# Designing an antibody Fv against a metal-sulfur cluster assembly factor

The target is a metal-sulfur cluster assembly factor from Burkholderiales.

Target sequence: MASNPVGEALVAQARERLRQVMDPELGVNIVDLGLVESLHASAEGLALRMTLTSAACPMAESLLDEVEASLQALLPAPLQLDIELVFDPPWTPARMSAAARAQLGWGESAP

Starting Fv, numbered sequentially along each chain: VH: EVQLVQSGAEVKKPGESLKISCKGSGYTSNTYRNHWVRQAPGQRLEWMGSIALYNGETAYNQKFKDRFVFSLDTSVSTAYLQISSLKAEDTAVYYCARTGPRNRQYWGQGTTVTVSS VL: DIQMTQSPSSVSASVGDRVTITCSASQGIKNKFNWYQQKPGKAPKLLIYHASTLESGVPSRFSGSGSGTDFTLTISSLQPEDFATYYCQYAGREILTFGGGTKLEIK

Predicted complex (target, then binder):
């Protein structure tokens, strides 16, 4: 089945919105931080699987509010937003982009 | 379709304990919390607290910090409310609720608890 | 802590009347605000979520307005089945806060 150009555009827009969402503790956007596991569009809307740097992150609720608000802005009714938190495998600094590592001063290897 | 199904009505004596279940099905994001709400006969709706589906962290209304315990099983589909040392004033309907996108809420049918001698 | 002040506590009105119920938040809550109808012996029924969005299956005579701190539920033409208690709610992710309720009695 050929890719859905409308769905691909929605995913690209969603990913760009997520690059504006900062992890409140590290100050790195959540895409570059490696928190996005998968992002898919369908006829029903948008499905995001994401993780956190820690399952016990005290700022998790605030971050989730911002993620939801950012993505909901792309989805007029009746399109739905489905966000799921996944913690297996757990996040590690190795998941960050090279740009994120440079921004934090971590270089090639994770701490 | 999102549904929350609660366990059945309970008749108890003072001093006993009980555990109410709330099983969710359908679309329910684990990024939200399960809330417990109490309504005593003739009274207003009263938020008791919540538990995070993704990690089990709790938040309690100060009034309900003693004798009321929220929990989840290893499946994030079922939340529990345990009440110990029951008192007559615990007689109420207990609701579970879960939040969805744009703060839409889904409610269980309620569990009637009667505590009498 | 966010407090919700709902008024009036009760109202008596006739079929066909326009009824307005208000709710004020102690601080700004954007659109994290819902209205519920509750009939005796029943679970609360969501009428309006996100301040002004009508829940599916709810009659169009119900409407919600406001944002920030001040919110209004309006019933444009009261029907006999609208006898109920109405609650406003702040719906935060971590906490929920209910107003005191408004008992609507039909004359």
């Amino acid at each position: 089945m050929a890719s859905n150009p409308v769905g691909e555009a929605l995913v690209a827009q969603a990913r760009e919105r997520l690059r504006q969402v900062m992890d409140p503790e590290l100050g790195v956007n959540i895409v570059d931080l490696g928190l996005v596991e998968s992002l898919h569009a369908s006829a029903e809307g948008l499905a995001l699987r994401m993780t956190l740097t820690s399952a016990a992150c005290p700022m998790a609720e605030s971050l989730l509010d911002e993620v939801e608000a950012s993505l909901q802005a792309l989805l007029p009714a009746p399109l739905q937003l489905d966000i799921e938190l996944v913690f297996d495998p757990p996040w590690t600094p190795a998941r960050m982009s090279a740009a994120a590592r440079a921004q934090l001063g971590w270089g090639e290897s994770a701490p | 379709e999102v549904q929350l199904v609660q366990s059945g009505a309970e008749v108890k004596k003072p001093g006993e304990s009980l555990k109410i279940s709330c099983k969710g099905s359908g679309y329910t994001s684990n990024t939200y919390r399960n809330h417990w709400v109490r309504q005593a006969p003739g009274q207003r709706l009263e938020w008791m607290g919540s538990i995070a589906l993704y990690n089990g962290e709790t938040a309690y209304n100060q009034k309900f910090k003693d004798r009321f315990v929220f929990s989840l099983d290893t499946s994030v589909s079922t939340a529990y409310l345990q009440i110990s040392s029951l008192k007559a004033e615990d007689t109420a309907v207990y609701y579970c609720a879960r939040t969805g996108p744009r703060n839409r809420q889904y409610w269980g049918q309620g569990t009637t608890v009667t505590v009498s001698s | 802590d966010i407090q919700m002040t709902q008024s009036p506590s009760s109202v008596s009105a006739s079929v066909g009347d326009r009824v307005t119920i208000t709710c004020s938040a102690s601080q700004g809550i954007k659109n994290k605000f819902n209205w519920y109808q509750q009939k005796p012996g029943k679970a609360p029924k969501l009428l309006i979520y996100h301040a002004s969005t009508l829940e599916s299956g709810v009659p169009s005579r119900f409407s919600g307005s406001g944002s920030g701190t001040d919110f209004t539920l309006t019933i444009s033409s009261l029907q006999p089945e609208d006898f109920a208690t109405y609650y406003c709610q702040y719906a935060g992710r971590e906490i929920l806060t209910f107003g005191g309720g408004t008992k609507l009695e039909i004359k």

Every structure and every effect on binding described here comes from computational prediction, not from measurement.

## The CDR-H1 loop and its neighbours

Problem: Suppose someone swaps in heavy R33K. Is that an upgrade for binding?

Solution: No, it is a large predicted downgrade. In the reference, meaning the best design so far, heavy Arg33 forms a salt bridge with target Glu61. With lysine, no reliable binding pose emerges. The charge is unchanged, so arginine's reach and broad hydrogen-bonding head probably matter.

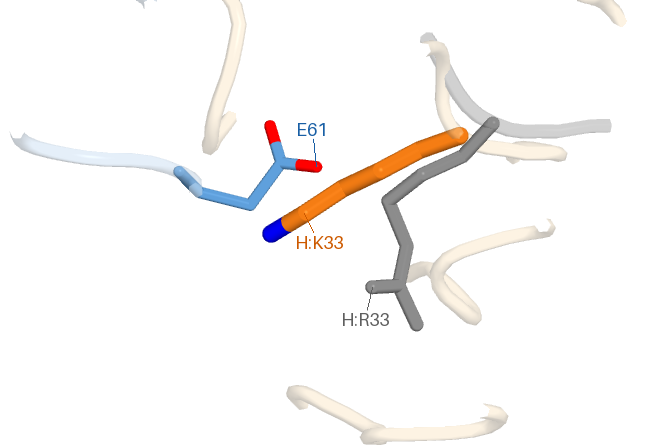
Heavy R33K beside target Glu61, with the old side chain in gray, the new one in orange and the target in blue. In every panel, a dashed line is a polar contact in that particular model; only those that persist from model to model count as bonds in the text.

Problem: Is the Fv a worse binder than the reference after heavy Y32F, R33K and Y54D?

Solution: Yes, it is predicted to bind far worse. In the reference, heavy Tyr32 hydrogen-bonds to target Glu68, while heavy Tyr54 bonds to target Glu61 and rests against Ala60, Leu85 and Phe87. This candidate loses both tyrosine hydroxyls and cannot be placed with confidence. Since R33K is damaging alone, the cost of the other replacements is unknown.

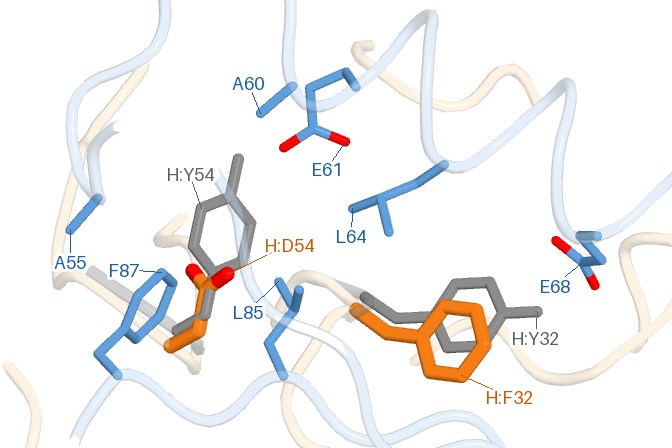
Heavy Y54D and Y32F overlaid on the reference pose, near target Glu61, Glu68, Leu85 and Phe87.

Problem: If the binder carries heavy N30F, E57Y and P101H, does its binding get stronger?

Solution: No, predicted binding weakens sharply. Heavy Asn30 normally hydrogen-bonds to the backbone of target Leu85. Heavy Glu57 only grazes target Ala56, as heavy Pro101 does target Glu68 and Gln72. The candidate has no dependable pose. Phenylalanine's nonpolar side chain makes N30F a suspect, though it is not tested alone.

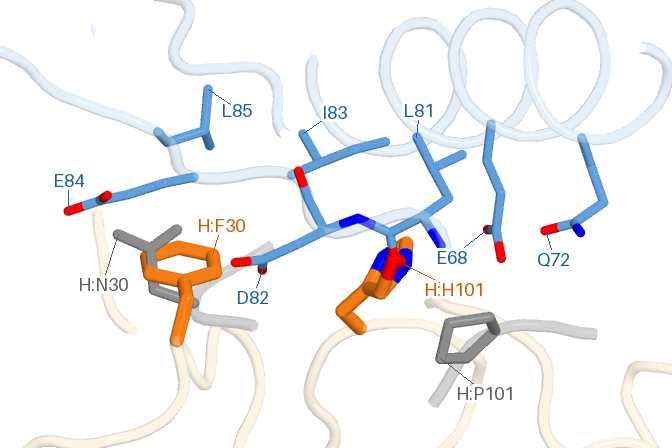
Heavy N30F and P101H with target Glu68, Gln72 and Leu81 through Leu85.

Problem: Does the binder bind better or worse after heavy Y32E?

Solution: Much worse, according to the prediction. Heavy Tyr32 both leans on target Glu68 and hydrogen-bonds to it, whereas glutamate leaves the complex uncertain. The likely reason is that it removes the ring and puts a negative charge beside an acidic helix.

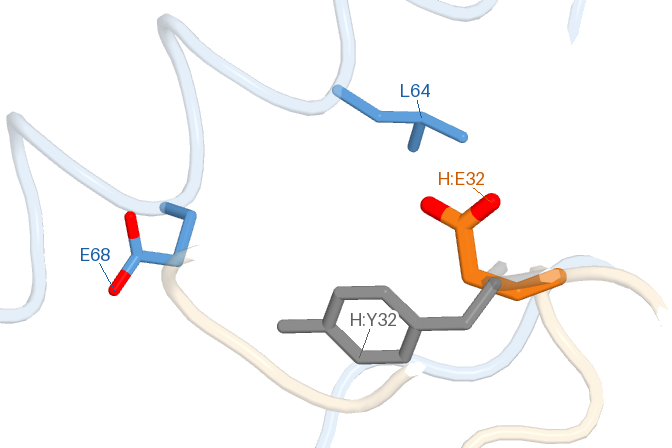
Heavy Y32E next to target Leu64 and Glu68.

Problem: Suppose heavy Y54R and N55H go in together. Is that an upgrade?

Solution: No, the modelled result is a steep downgrade. In the reference CDR-H2, heavy Tyr54 covers a hydrophobic patch and heavy Asn55 hydrogen-bonds to the backbone of target Ala55. Arginine might seem a natural partner for nearby target Glu61, but no convincing arrangement appears. Either replacement, or both, could be responsible.

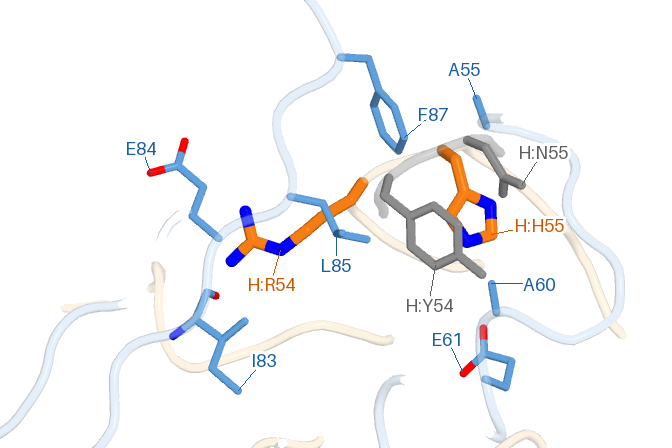
Heavy Y54R and N55H superimposed on the reference pose, with target Ala55, Glu61, Leu85 and Phe87.

## Along the target's strand

Problem: Is the Fv a worse binder than the reference after heavy N30G?

Solution: Yes, it is expected to bind much worse. Heavy Asn30 lies against target Leu85 and bonds to its backbone, in the strand that runs from Asp82 to Leu85. Glycine has no side chain to offer and may loosen the loop, which could explain why the pose becomes unreliable.

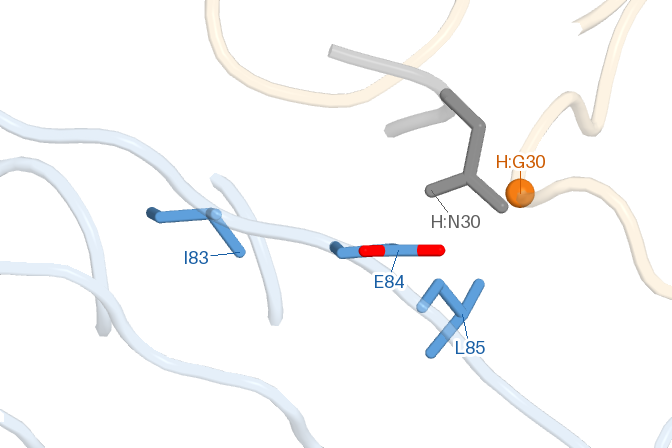
Heavy N30G alongside target Ile83, Glu84 and Leu85.

Problem: If the binder carries heavy N30I instead, does binding get stronger?

Solution: No, computed binding falls a long way. Isoleucine could in principle nestle against target Leu85, but its side chain cannot hydrogen-bond to the strand as asparagine can. No clear pose results, suggesting that hydrophobic contact alone is insufficient here.

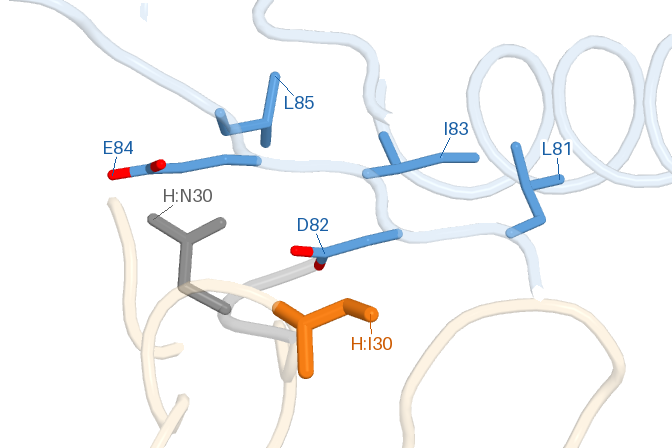
Heavy N30I with target Leu81 through Leu85.

Problem: Is binding better or worse after heavy Y27D?

Solution: Far worse, in the prediction. Heavy Tyr27 has no persistent target contact in the reference, so the contacts do not explain why this candidate lacks a trustworthy pose. The ring may support the CDR-H1 loop, or aspartate may be repelled by target Asp82.

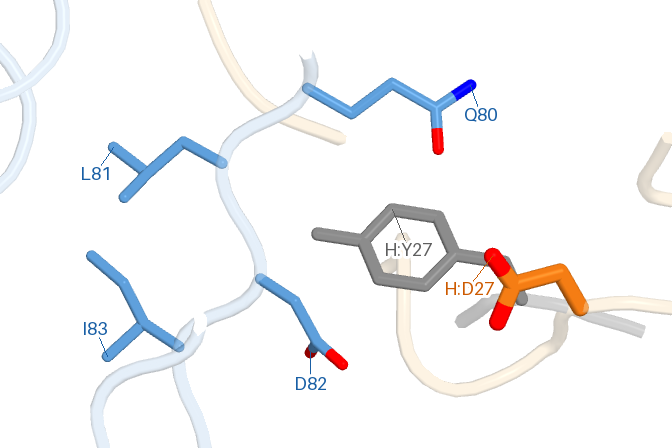
Heavy Y27D placed on the reference pose, near target Gln80 through Ile83.

Problem: Suppose someone swaps in heavy N30W. Is that an upgrade for binding?

Solution: No, it is a major predicted downgrade. Heavy Asn30's hold on target Leu85 gives way to an uncertain pose. Glycine, isoleucine and tryptophan all fare badly alone, which suggests that this position needs asparagine's combination of modest size and hydrogen bonding.

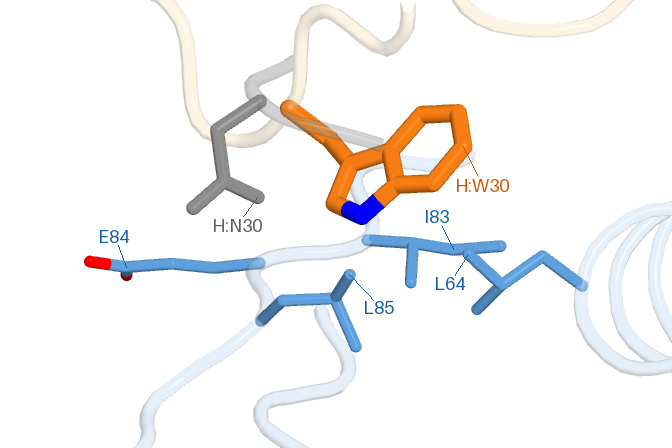
Heavy N30W among target Leu64, Ile83, Glu84 and Leu85.

## Around the acidic helix and the hydrophobic patch

Problem: Is the Fv a worse binder than the reference after heavy S29T, heavy Y54D and light R93N?

Solution: Yes, its modelled binding is far worse. In the reference, light Arg93 lies across target Leu64 and forms salt bridges with Glu61, Asp65 and Glu68 on the same helix. Heavy Ser29 bonds to the backbone of target Ile83. The candidate has no settled pose. Losing the arginine and gaining an aspartate plausibly suits this acidic surface poorly, but the effects cannot be separated.

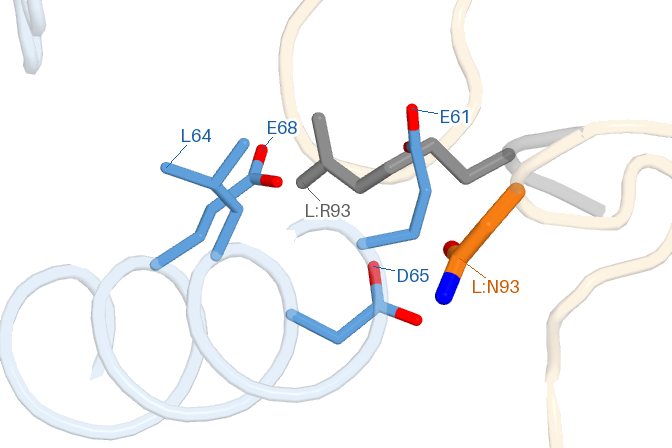
Light R93N overlaid on the reference pose, facing target Glu61, Leu64, Asp65 and Glu68.

Problem: If the binder carries heavy E57A, heavy P101L and light K32R, does binding get stronger?

Solution: No, it is predicted to weaken greatly. Light Lys32 forms a salt bridge with target Asp65 in the reference, while heavy Glu57 and Pro101 only skim the target. The new contacts cannot be read reliably. Arginine may fit that bridge poorly, or losing proline may relax CDR-H3, but no single cause is established.

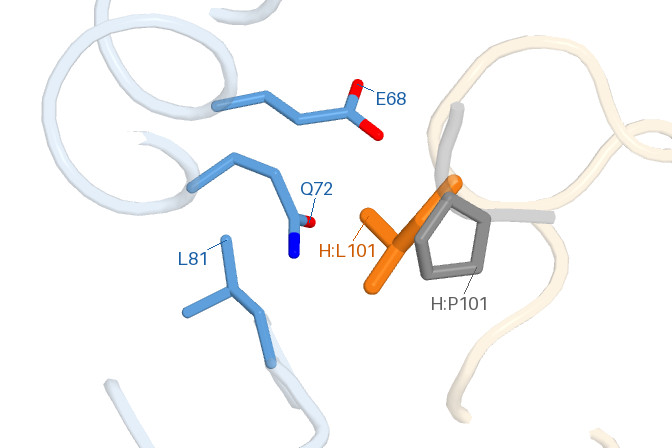
Heavy P101L superimposed on the reference pose, near target Glu68, Gln72 and Leu81.

Problem: Does the binder bind better or worse after heavy Y54L and G100M?

Solution: Neither, predicted binding is similar. Heavy Leu54 keeps tyrosine's contact with target Phe87 but gives up those with Ala60, Glu61 and Leu85. Heavy Met100 makes no lasting contact, where glycine brushes target Glu68.

The pose also shifts. Heavy Tyr32 lets go of target Glu68, and heavy Asn55 loses its bond to target Ala55. In exchange, heavy Tyr27 hydrogen-bonds to target Asp82 and Glu84, and heavy Arg102 to the backbone of target Leu75. Gains and losses seem to cancel, and the replacements are not kept.

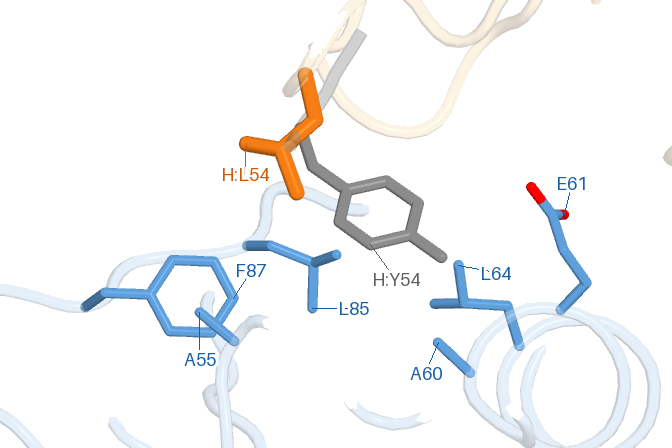
Heavy Y54L with target Ala60, Glu61, Leu85 and Phe87.

Problem: Suppose someone swaps in heavy Y27V, N30Q and R33H. Is that an upgrade?

Solution: No, it is a large computed downgrade, and the starting design remains the reference. No credible pose is found. Glutamine may be too long to copy heavy Asn30's bond to target Leu85, and mostly neutral histidine is an unlikely substitute in the salt bridge to target Glu61. Heavy Tyr27 also loses its ring, so the blame cannot be assigned.

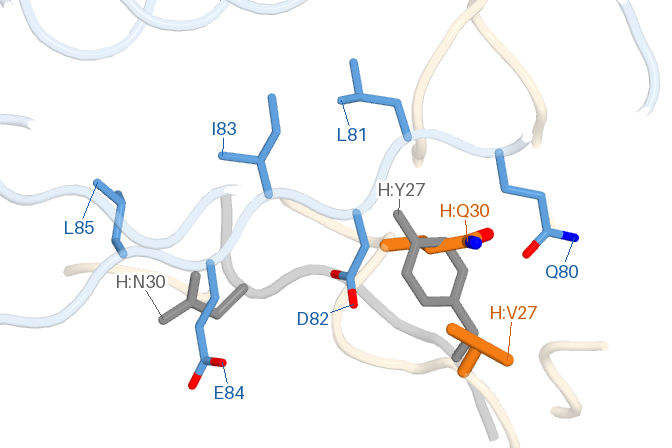
Heavy N30Q and Y27V placed on the reference pose, beside target Gln80 through Leu85.

## The rim of the interface

Problem: Is the Fv a worse binder than the reference after heavy E57Q?

Solution: No, it is predicted to bind better, and this candidate becomes the reference. Heavy Glu57 grazes target Ala56, and glutamine touches target Cys57 just as lightly, so direct contacts explain little. Removing a negative charge while keeping a similar shape may ease repulsion from the acidic target.

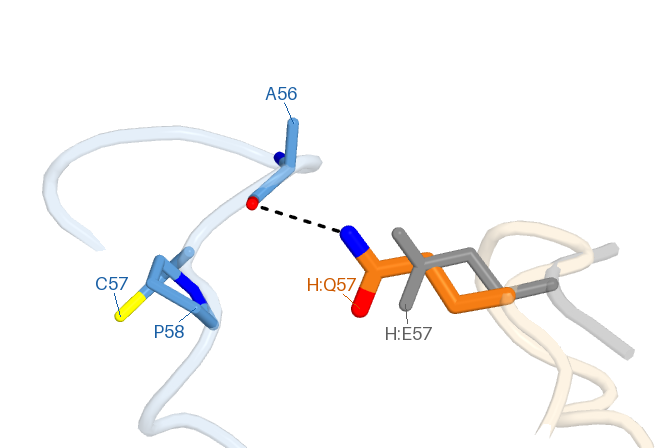
Heavy E57Q near target Ala56, Cys57 and Pro58.

Problem: If the binder also carries heavy T58P, light K30G and light E94K, does binding get stronger?

Solution: Yes, modelled binding gets stronger, and all three replacements join the reference. Light Glu94 hardly meets target Glu61, whereas lysine settles against it, though without a salt bridge. Heavy Tyr54 stops packing against that same glutamate. Heavy position 58 and light position 30 have no stable target contact before or after. The charge reversal is the most plausible contributor, but it is not isolated.

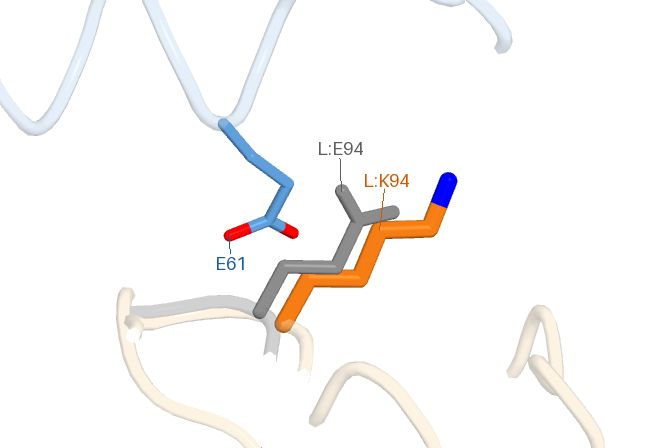
Light E94K beside target Glu61.

Problem: Does the binder bind better or worse after heavy T99S and N103G?

Solution: Better, by the prediction, and both replacements are kept. Neither CDR-H3 position holds a consistent target contact before or after, so the contacts leave this gain unexplained. Smaller residues might let the loop settle more comfortably.

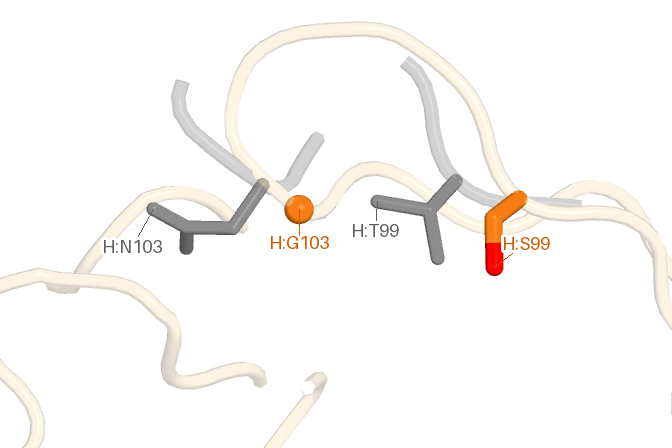
Heavy T99S and N103G, with no target residue close enough to be drawn.

## The whole interface

The best design carries heavy E57Q, T58P, T99S and N103G with light K30G and E94K. It is predicted to bind far better than the starting Fv, with moderate confidence in the modelled interface.

Final sequence: VH: EVQLVQSGAEVKKPGESLKISCKGSGYTSNTYRNHWVRQAPGQRLEWMGSIALYNGQPAYNQKFKDRFVFSLDTSVSTAYLQISSLKAEDTAVYYCARSGPRGRQYWGQGTTVTVSS VL: DIQMTQSPSSVSASVGDRVTITCSASQGIGNKFNWYQQKPGKAPKLLIYHASTLESGVPSRFSGSGSGTDFTLTISSLQPEDFATYYCQYAGRKILTFGGGTKLEIK

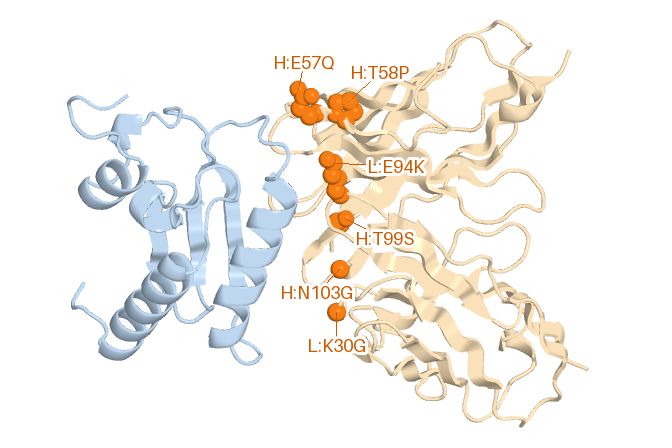
The final complex, with the target in pale blue, the binder in pale orange and side chains that differ from the start as orange spheres.

The predictions favor a binder that grips the target's strand with CDR-H1. Small polar residues, heavy Ser29 and Asn30, hydrogen-bond to the backbone of target Ile83 and Leu85, with heavy Thr31 packed alongside. Heavy Tyr27 reaches target Asp82 in the final design. Asparagine at heavy position 30 is especially well supported, since tiny, branched and aromatic substitutes each fare badly alone.

Along the acidic helix, they favor positive charges and hydrogen-bond donors: heavy Arg33 and light Lys94 at target Glu61, light Lys32 at target Asp65, light Arg93 at target Asp65 and Glu68, and heavy Tyr32 at target Glu68. Shape counts too, as lysine does not stand in for heavy Arg33. Over target Leu85 and Phe87, heavy position 54 appears to need hydrophobic bulk, supplied by tyrosine or, in a shifted pose alongside G100M, by leucine.

The predictions disfavor acidic residues at heavy positions 27 and 32, and every candidate with a charged residue at heavy 54 fares poorly, though always with other replacements. The favored route leaves the central contacts intact and adjusts their surroundings, shedding negative charge that faces the target and using smaller side chains at heavy positions 99 and 103.